# Side-chain swaps in an antibody Fv against a bacterial protein

The starting design is an antibody Fv that grips its target mainly through CDR-H3 and CDR-L1. The target is a bacterial large polyvalent protein associated domain-containing protein, possibly just one domain of it.

Target: MKDERGLYYHPFPQNTHVRMYVRETGEGTCFRLWNSDDPNLWEEHGWVSYDAIRQASAMYKGEGFNPNEAYDIEVARELLRKTS

Starting design: VH: QVQLPESGPRLVKPSETLSLTCSVSGESISNENVYWTWIRQHPGKGLEWIGNINYKGKTYYSPSLKTRLTISIDTSKNQFYLRLNSATAADTAVYYCARLVRNLVGGVILHKDIDVWGQGTTVTVSS VL: DIVMTQSPLSLPVTPGEPASISCRSSQSYLYIIFGVPLDWYLQKPGQSPQLLIYLVPNRASGVPDRFSGSGSGTYFTLKISRVEAEDVGVYYCMQTFSVRPTFGQGTKVEIK

In silico complex, binder last:
Amino acid sequence: MKDERGLYYHPFPQNTHVRMYVRETGEGTCFRLWNSDDPNLWEEHGWVSYDAIRQASAMYKGEGFNPNEAYDIEVARELLRKTS
Amino acid sequence: QVQLPESGPRLVKPSETLSLTCSVSGESISNENVYWTWIRQHPGKGLEWIGNINYKGKTYYSPSLKTRLTISIDTSKNQFYLRLNSATAADTAVYYCARLVRNLVGGVILHKDIDVWGQGTTVTVSS
Amino acid sequence: DIVMTQSPLSLPVTPGEPASISCRSSQSYLYIIFGVPLDWYLQKPGQSPQLLIYLVPNRASGVPDRFSGSGSGTYFTLKISRVEAEDVGVYYCMQTFSVRPTFGQGTKVEIK
Repeated sequence: MKDERGLYYHPFPQNTHVRMYVRETGEGTCFRLWNSDDPNLWEEHGWVSYDAIRQASAMYKGEGFNPNEAYDIEVARELLRKTS
Repeated sequence: QVQLPESGPRLVKPSETLSLTCSVSGESISNENVYWTWIRQHPGKGLEWIGNINYKGKTYYSPSLKTRLTISIDTSKNQFYLRLNSATAADTAVYYCARLVRNLVGGVILHKDIDVWGQGTTVTVSS
Repeated sequence: DIVMTQSPLSLPVTPGEPASISCRSSQSYLYIIFGVPLDWYLQKPGQSPQLLIYLVPNRASGVPDRFSGSGSGTYFTLKISRVEAEDVGVYYCMQTFSVRPTFGQGTKVEIK
């Protein structure tokens, strides 16, 4: 999927209001979250690298939540591959 | 030790502007990881978030108050401010300033918490 | 905005017995924040609120281990394993997920 913000996928297919944008940079594959019901998230979170997400995930202490369900590196790489 | 004393008039007449000051002591207000926050509590009721401001002046407001609300910051005085225009009796409450802190790792926000609260100031709107 | 709904709103307790407070959110934002982006605050009589639980299940500094937070998705629970007289006050959940945080209505815990 693509729009004026770039390439994206739906991390939760049942909720198309949420989009995960992806881009390739010198820091690797990067992600940025957008939600039409809370557009301020785009400015608050910014672009984050997959390495930063892995680092933050290693500090996760809760149960029942897996951040890799939303930050899907395989989907992101496939999207970026199709457009290069 | 960070403290957030609130100050301003305790009695406001209807239709006038409710104005409060939060003085930040024990740290610089120019902290990129802080949302400087106003919260109120009506008599016998729960907590209501009003809005916040970062050190660069970016504001976020409660939708129910947005049309009457201005939050501003003066980094040279280490203070931030609340102005609520066209006050009514429904604005009678205890007003708190608060420090909402973002905790980040590698640019990823892990959590946000209110770790410091002011003592609160009661503002009554009545003739 | 995310609506936070607490239950019960009033909780009379006997010292030494357990207590449980629930909080339900109108939305789940698990996809953004590592952990559960929910805090619990206690407002003791005549005091400002204070942080008890942050990023469920983490306890704030100095909070006794009889307090525990749990939950995921849209449903969250604060438990007190043995209520003490000093635990009276109003407990609030707050979502920390959005740039516009919202509180539950509060649960008043009091000795019966």

All structures and binding outcomes here are computed predictions, not laboratory measurements. Numbering runs sequentially along each chain, without an antibody scheme. Binder residues are labelled VH or VL; all others are the target's.

In CDR-H3, VH Val105 and Val108 lie against the helix bearing Ala52, Ala56 and Met59, while VH Ile109 rests on Glu44 and His45. Glu44 also pairs with VH Lys112 and hydrogen-bonds to VH Tyr35. In CDR-L1, VL Phe34 covers Ile53, Ala56 and Ser57, and VL Tyr31 meets Phe12, Val18 and Leu33.

## VH G106R and VL Y29L + I33P + F34P

This design is predicted to bind worse than the start. It has no reliable pose, leaving the cause uncertain. Adjacent prolines may distort CDR-L1, besides removing the ring of VL Phe34.

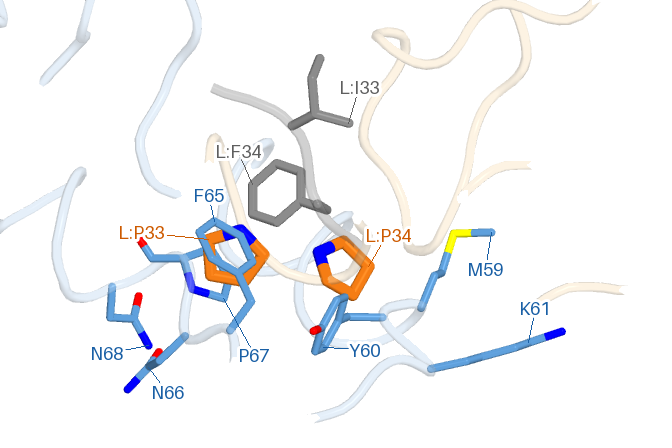
VL F34P and I33P laid onto the earlier pose near Tyr60, Phe65 and Pro67, with old side chains gray, new ones orange and target residues blue. Dashes in these pictures mark polar contacts in a single prediction; only those that persist from model to model count as bonds in the text.

## VH G107Y and VL S98T

The calculation disfavors this pair and cannot place it confidently. VH Gly107 sits close to His45 and Val48, where tyrosine may not fit. Alternatively, threonine's extra methyl could disturb the hydrogen bond from VL Ser98 to Asp38.

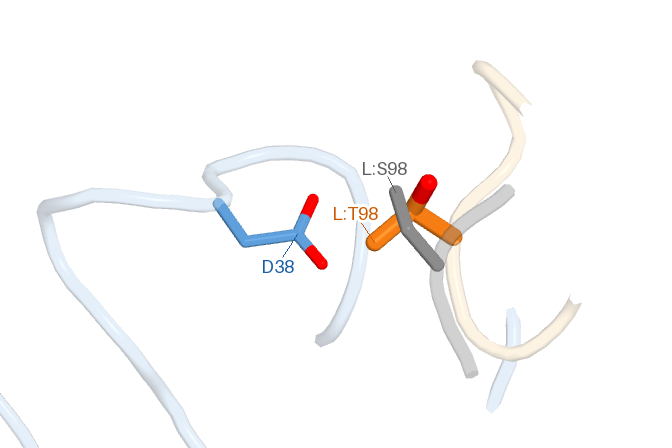
VL S98T beside Asp38.

## VL I32V + F34L

These swaps are predicted to be neutral, so the start is retained. VL Val32 grazes Leu33. VL Leu34 keeps Ala56 and trades Ile53 and Ser57 for Phe65, Pro67 and Tyr71, suggesting that this greasy patch accepts an aliphatic side chain too.

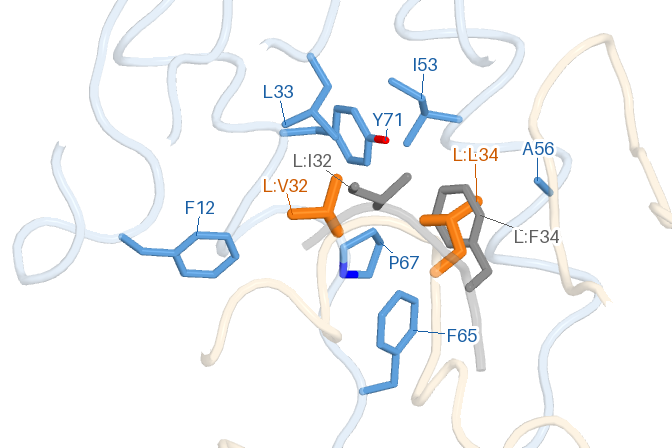
VL F34L and I32V among Leu33, Ala56, Phe65 and Tyr71.

## VH G106R

Alone, this swap is expected to give a stronger binder, and it becomes the best design so far. Glycine only brushed Ala52. Arginine lies against it, forms a salt bridge with Asp51 and hydrogen-bonds to Gln55. Its reach and charge apparently outweigh the loss of VL hydrogen bonds to Asn35 and Asp38.

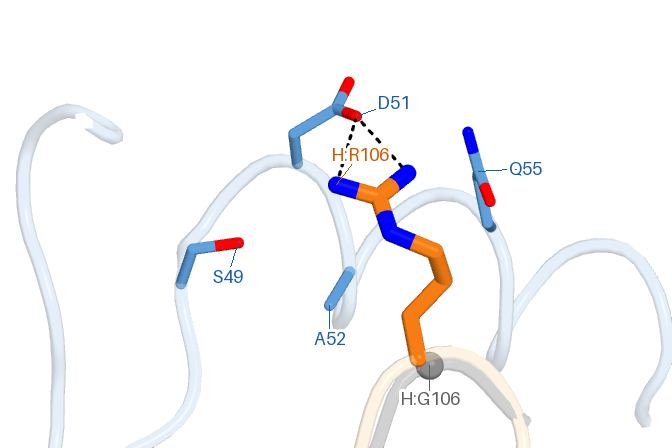
VH G106R beside Asp51, Ala52 and Gln55.

## VH V105Y

Tyrosine is predicted to be beneficial and is carried forward. Like valine, it covers Ala56 and Met59, but it also lies against Gln55 and hydrogen-bonds to it. A ring with a polar tip seems well matched to this partly polar helix face.

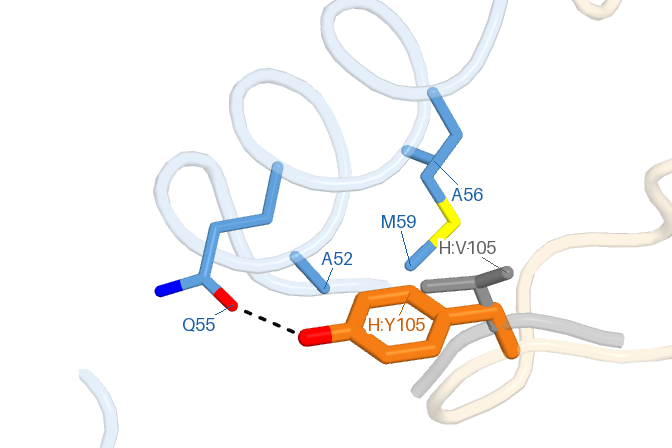
VH V105Y against Gln55, Ala56 and Met59.

## VH Y35M + R102L and VL F34D + V99Y

This design is expected to be a far weaker binder. No dependable pose emerges, but several changes look costly. Both VH swaps remove polar groups near Glu44, VL Val99 grows bulkier beside Asn40 and Glu44, and VL Asp34 brings charge to a hydrophobic patch.

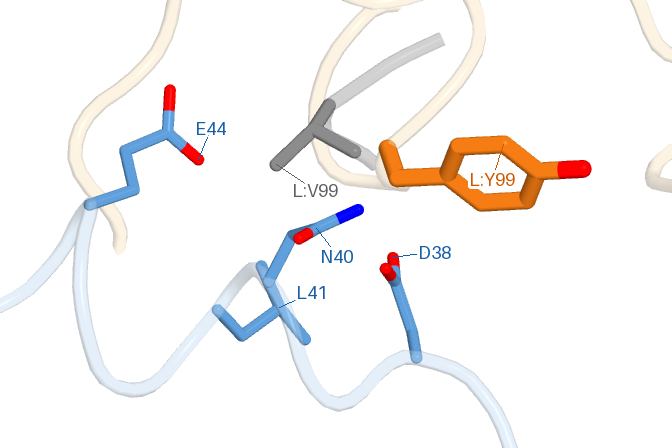
VL V99Y laid onto the earlier pose near Asn40 and Glu44.

## VL L30G

Predicted binding is essentially unchanged, and the swap is not kept. VL Leu30 only skims Phe65 and glycine makes no lasting contact, so the leucine probably contributes little.

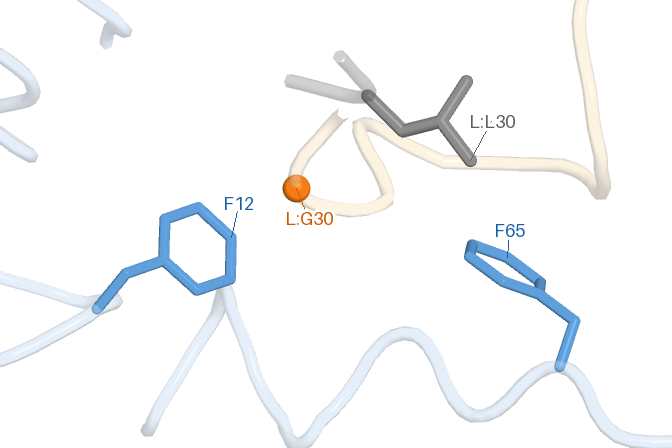
VL L30G near Phe12 and Phe65.

## VH R106Q and VL L30F + G35R + P37R

The calculation strongly disfavors this combination. Neutral VH Gln106 loses the Asp51 salt bridge, and VL Phe30 finds no partner. VL Arg35 pairs with Glu63 and VL Arg37 hydrogen-bonds to Tyr60, but the pose shifts and VL Phe34 leaves Ala56 and Ser57. The new contacts apparently cannot replace the old.

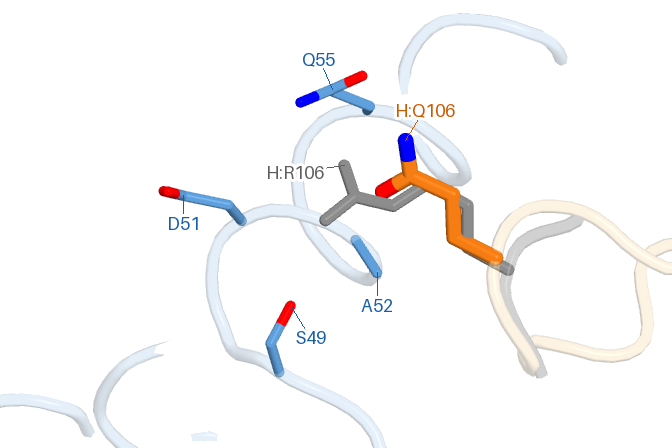
VH R106Q beside Asp51, Ala52 and Gln55.

## VH I109G and VL G35S

Binding is predicted to be much worse, and the pose is uncertain. Glycine removes the side chain that VH Ile109 rests on Glu44 and His45, and may loosen CDR-H3. Serine at VL 35, near Tyr60 and Phe65, could also be responsible.

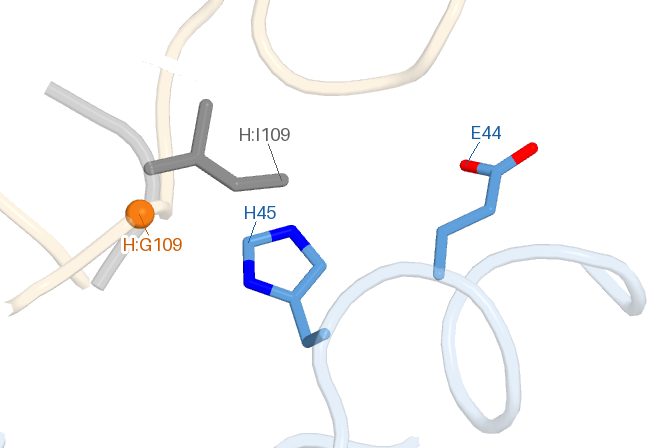
VH I109G beside Glu44 and His45.

## VL L30R + P37D

This pair is predicted to bind better and joins the best design so far. The contacts do not explain why. VL Arg30 only brushes Glu63, Gly64 and Phe65, VL Asp37 stays off the target as proline did, and VH Tyr35 loses its hydrogen bond to Glu44.

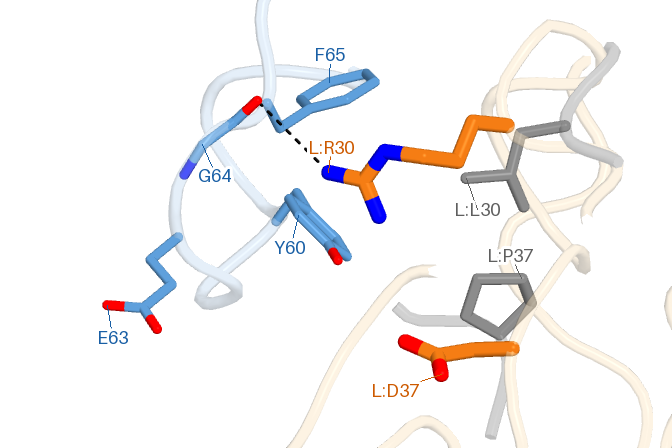
VL L30R and P37D near Tyr60, Glu63 and Phe65.

## VH K112H and VL R30M + I32K + F34N

Together these swaps are predicted to be highly deleterious, with no trustworthy pose. Histidine, shorter and mostly uncharged, is unlikely to maintain the salt bridge from VH Lys112 to Glu44. VL Ile32 and Phe34 also turn polar where they had rested on Leu33 and Phe65, respectively.

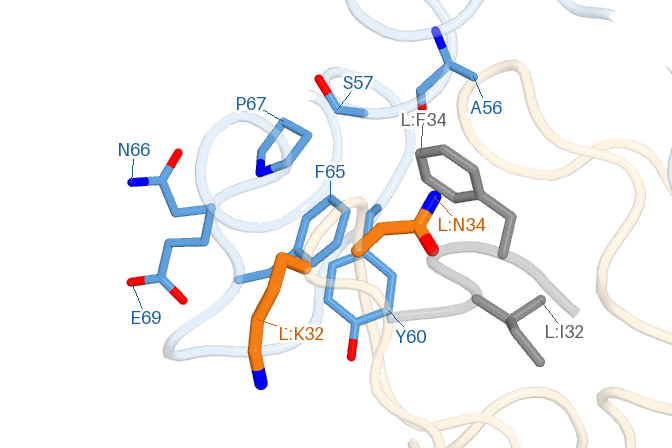
VL F34N and I32K laid onto the earlier pose near Ala56, Ser57 and Phe65.

## VH Y105F + D113G and VL F34P + N58V

A much weaker binder is expected here. VH Phe105 keeps its packing but cannot hydrogen-bond to Gln55. VL Pro34 gives up Ala56 and Phe65, though it and VL Val58 reach Tyr60. VH 113 contacts no target residue before or after, yet neighboring VH Lys112 loses its Glu44 salt bridge. Any of these losses could matter.

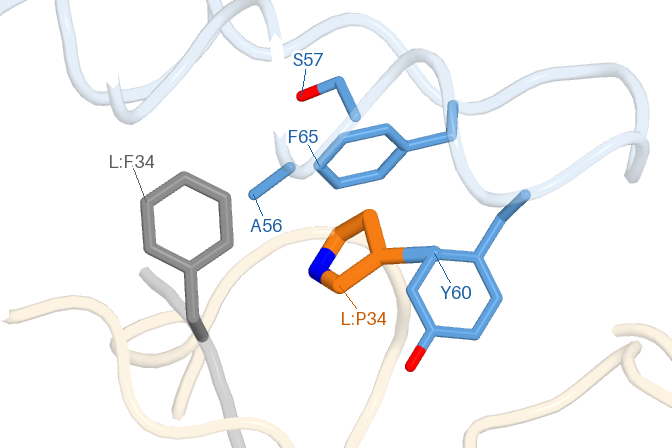
VL F34P near Ala56, Ser57, Tyr60 and Phe65, with the old binder laid onto the new pose.

## VH R106A + K112R and VL R30F + I32F

This design is predicted to bind far worse. VH Arg112 preserves the Glu44 pairing, VL Phe32 spreads over Phe12, Val18 and Leu33, and VL Phe30 sits clear of the target. However, VH Ala106 cannot pair with Asp51, and VH Tyr105 loses its hydrogen bond to Gln55, plausibly the larger effects.

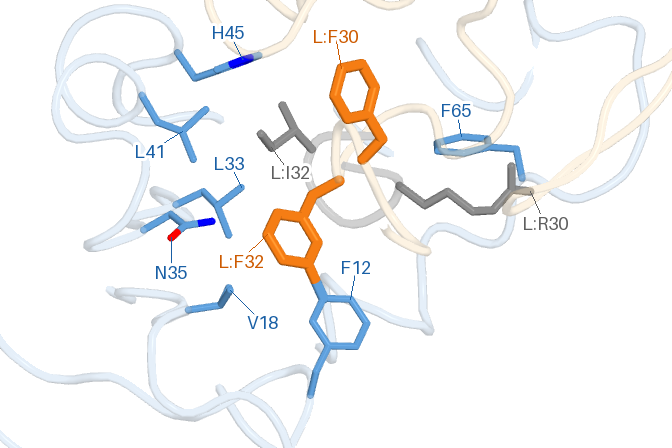
VL I32F and R30F near Phe12, Val18, Leu33 and Phe65.

## VH Y105F + R106K

Though conservative, these swaps are disfavored by the calculation. VH Phe105 again lacks the hydrogen bond to Gln55. VH Lys106 bonds to Gln55 instead of pairing with Asp51, suggesting that positive charge alone does not reproduce arginine's fit.

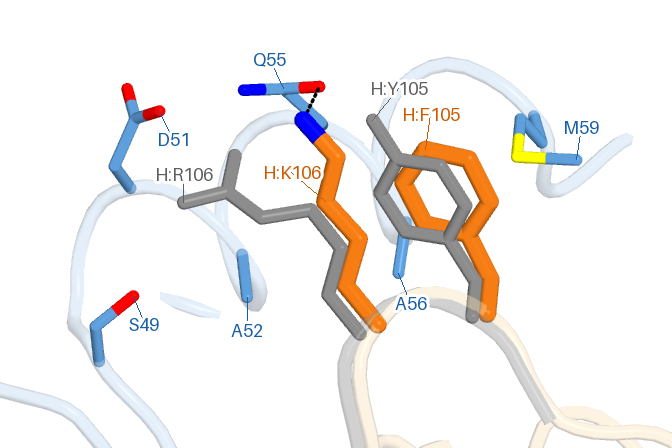
VH Y105F and R106K along Asp51, Gln55 and Met59.

## VH S28F and VL L38V + P57S + P101Y

The calculation favors this design, and its swaps are kept. None of the original residues steadily touches the target; afterwards, VL Ser57 just grazes Glu63 and VL Tyr101 grazes Glu44. Such faint contacts leave the gain unexplained, though replacing prolines might let the loops settle differently.

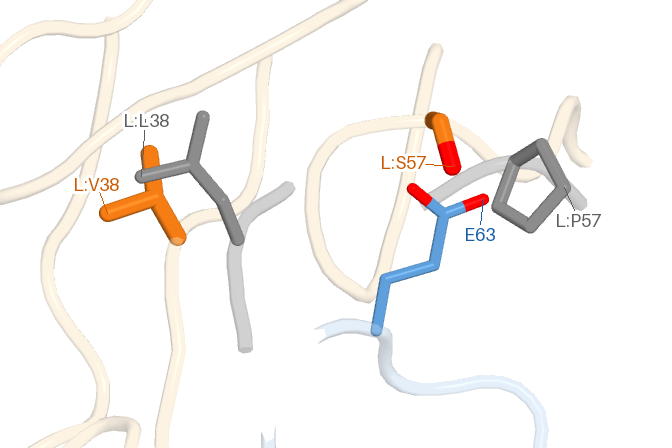
VL P57S and L38V, with Glu63 drawn.

## The resulting design

The best design overall carries VH S28F + V105Y + G106R and VL L30R + P37D + L38V + P57S + P101Y. It is predicted to bind far better than the start, with a confidently modelled interface.

Final design: VH: QVQLPESGPRLVKPSETLSLTCSVSGEFISNENVYWTWIRQHPGKGLEWIGNINYKGKTYYSPSLKTRLTISIDTSKNQFYLRLNSATAADTAVYYCARLVRNLYRGVILHKDIDVWGQGTTVTVSS VL: DIVMTQSPLSLPVTPGEPASISCRSSQSYRYIIFGVDVDWYLQKPGQSPQLLIYLVSNRASGVPDRFSGSGSGTYFTLKISRVEAEDVGVYYCMQTFSVRYTFGQGTKVEIK

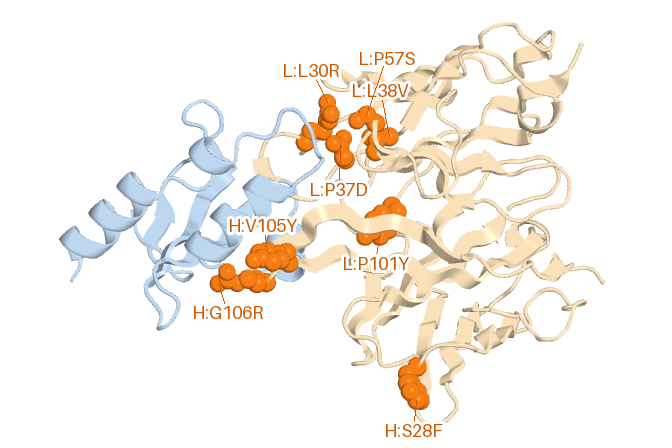
The final complex, with the target pale blue, the binder pale orange and side chains that differ from the start as orange spheres.

## What this target wants

The predictions most clearly favor arginine at VH 106, facing Asp51, and tyrosine at VH 105, spanning Gln55, Ala56 and Met59. Each improves predicted binding as a single swap.

The modelled interface also rests on hydrophobic side chains at VH 108 to 110 and a positive charge at VH 112 for Glu44. On VL, positions 32 and 33 place nonpolar side chains on Leu33, while phenylalanine, or apparently leucine, at 34 fills the patch around Ala56 and Phe65.

The predictions argue against losing the Asp51 salt bridge or the hydroxyl at VH 105, stripping VH 109 of its side chain, and putting proline or polar residues at VL 34. Each of these warnings comes from combined swaps, so its individual cost remains uncertain.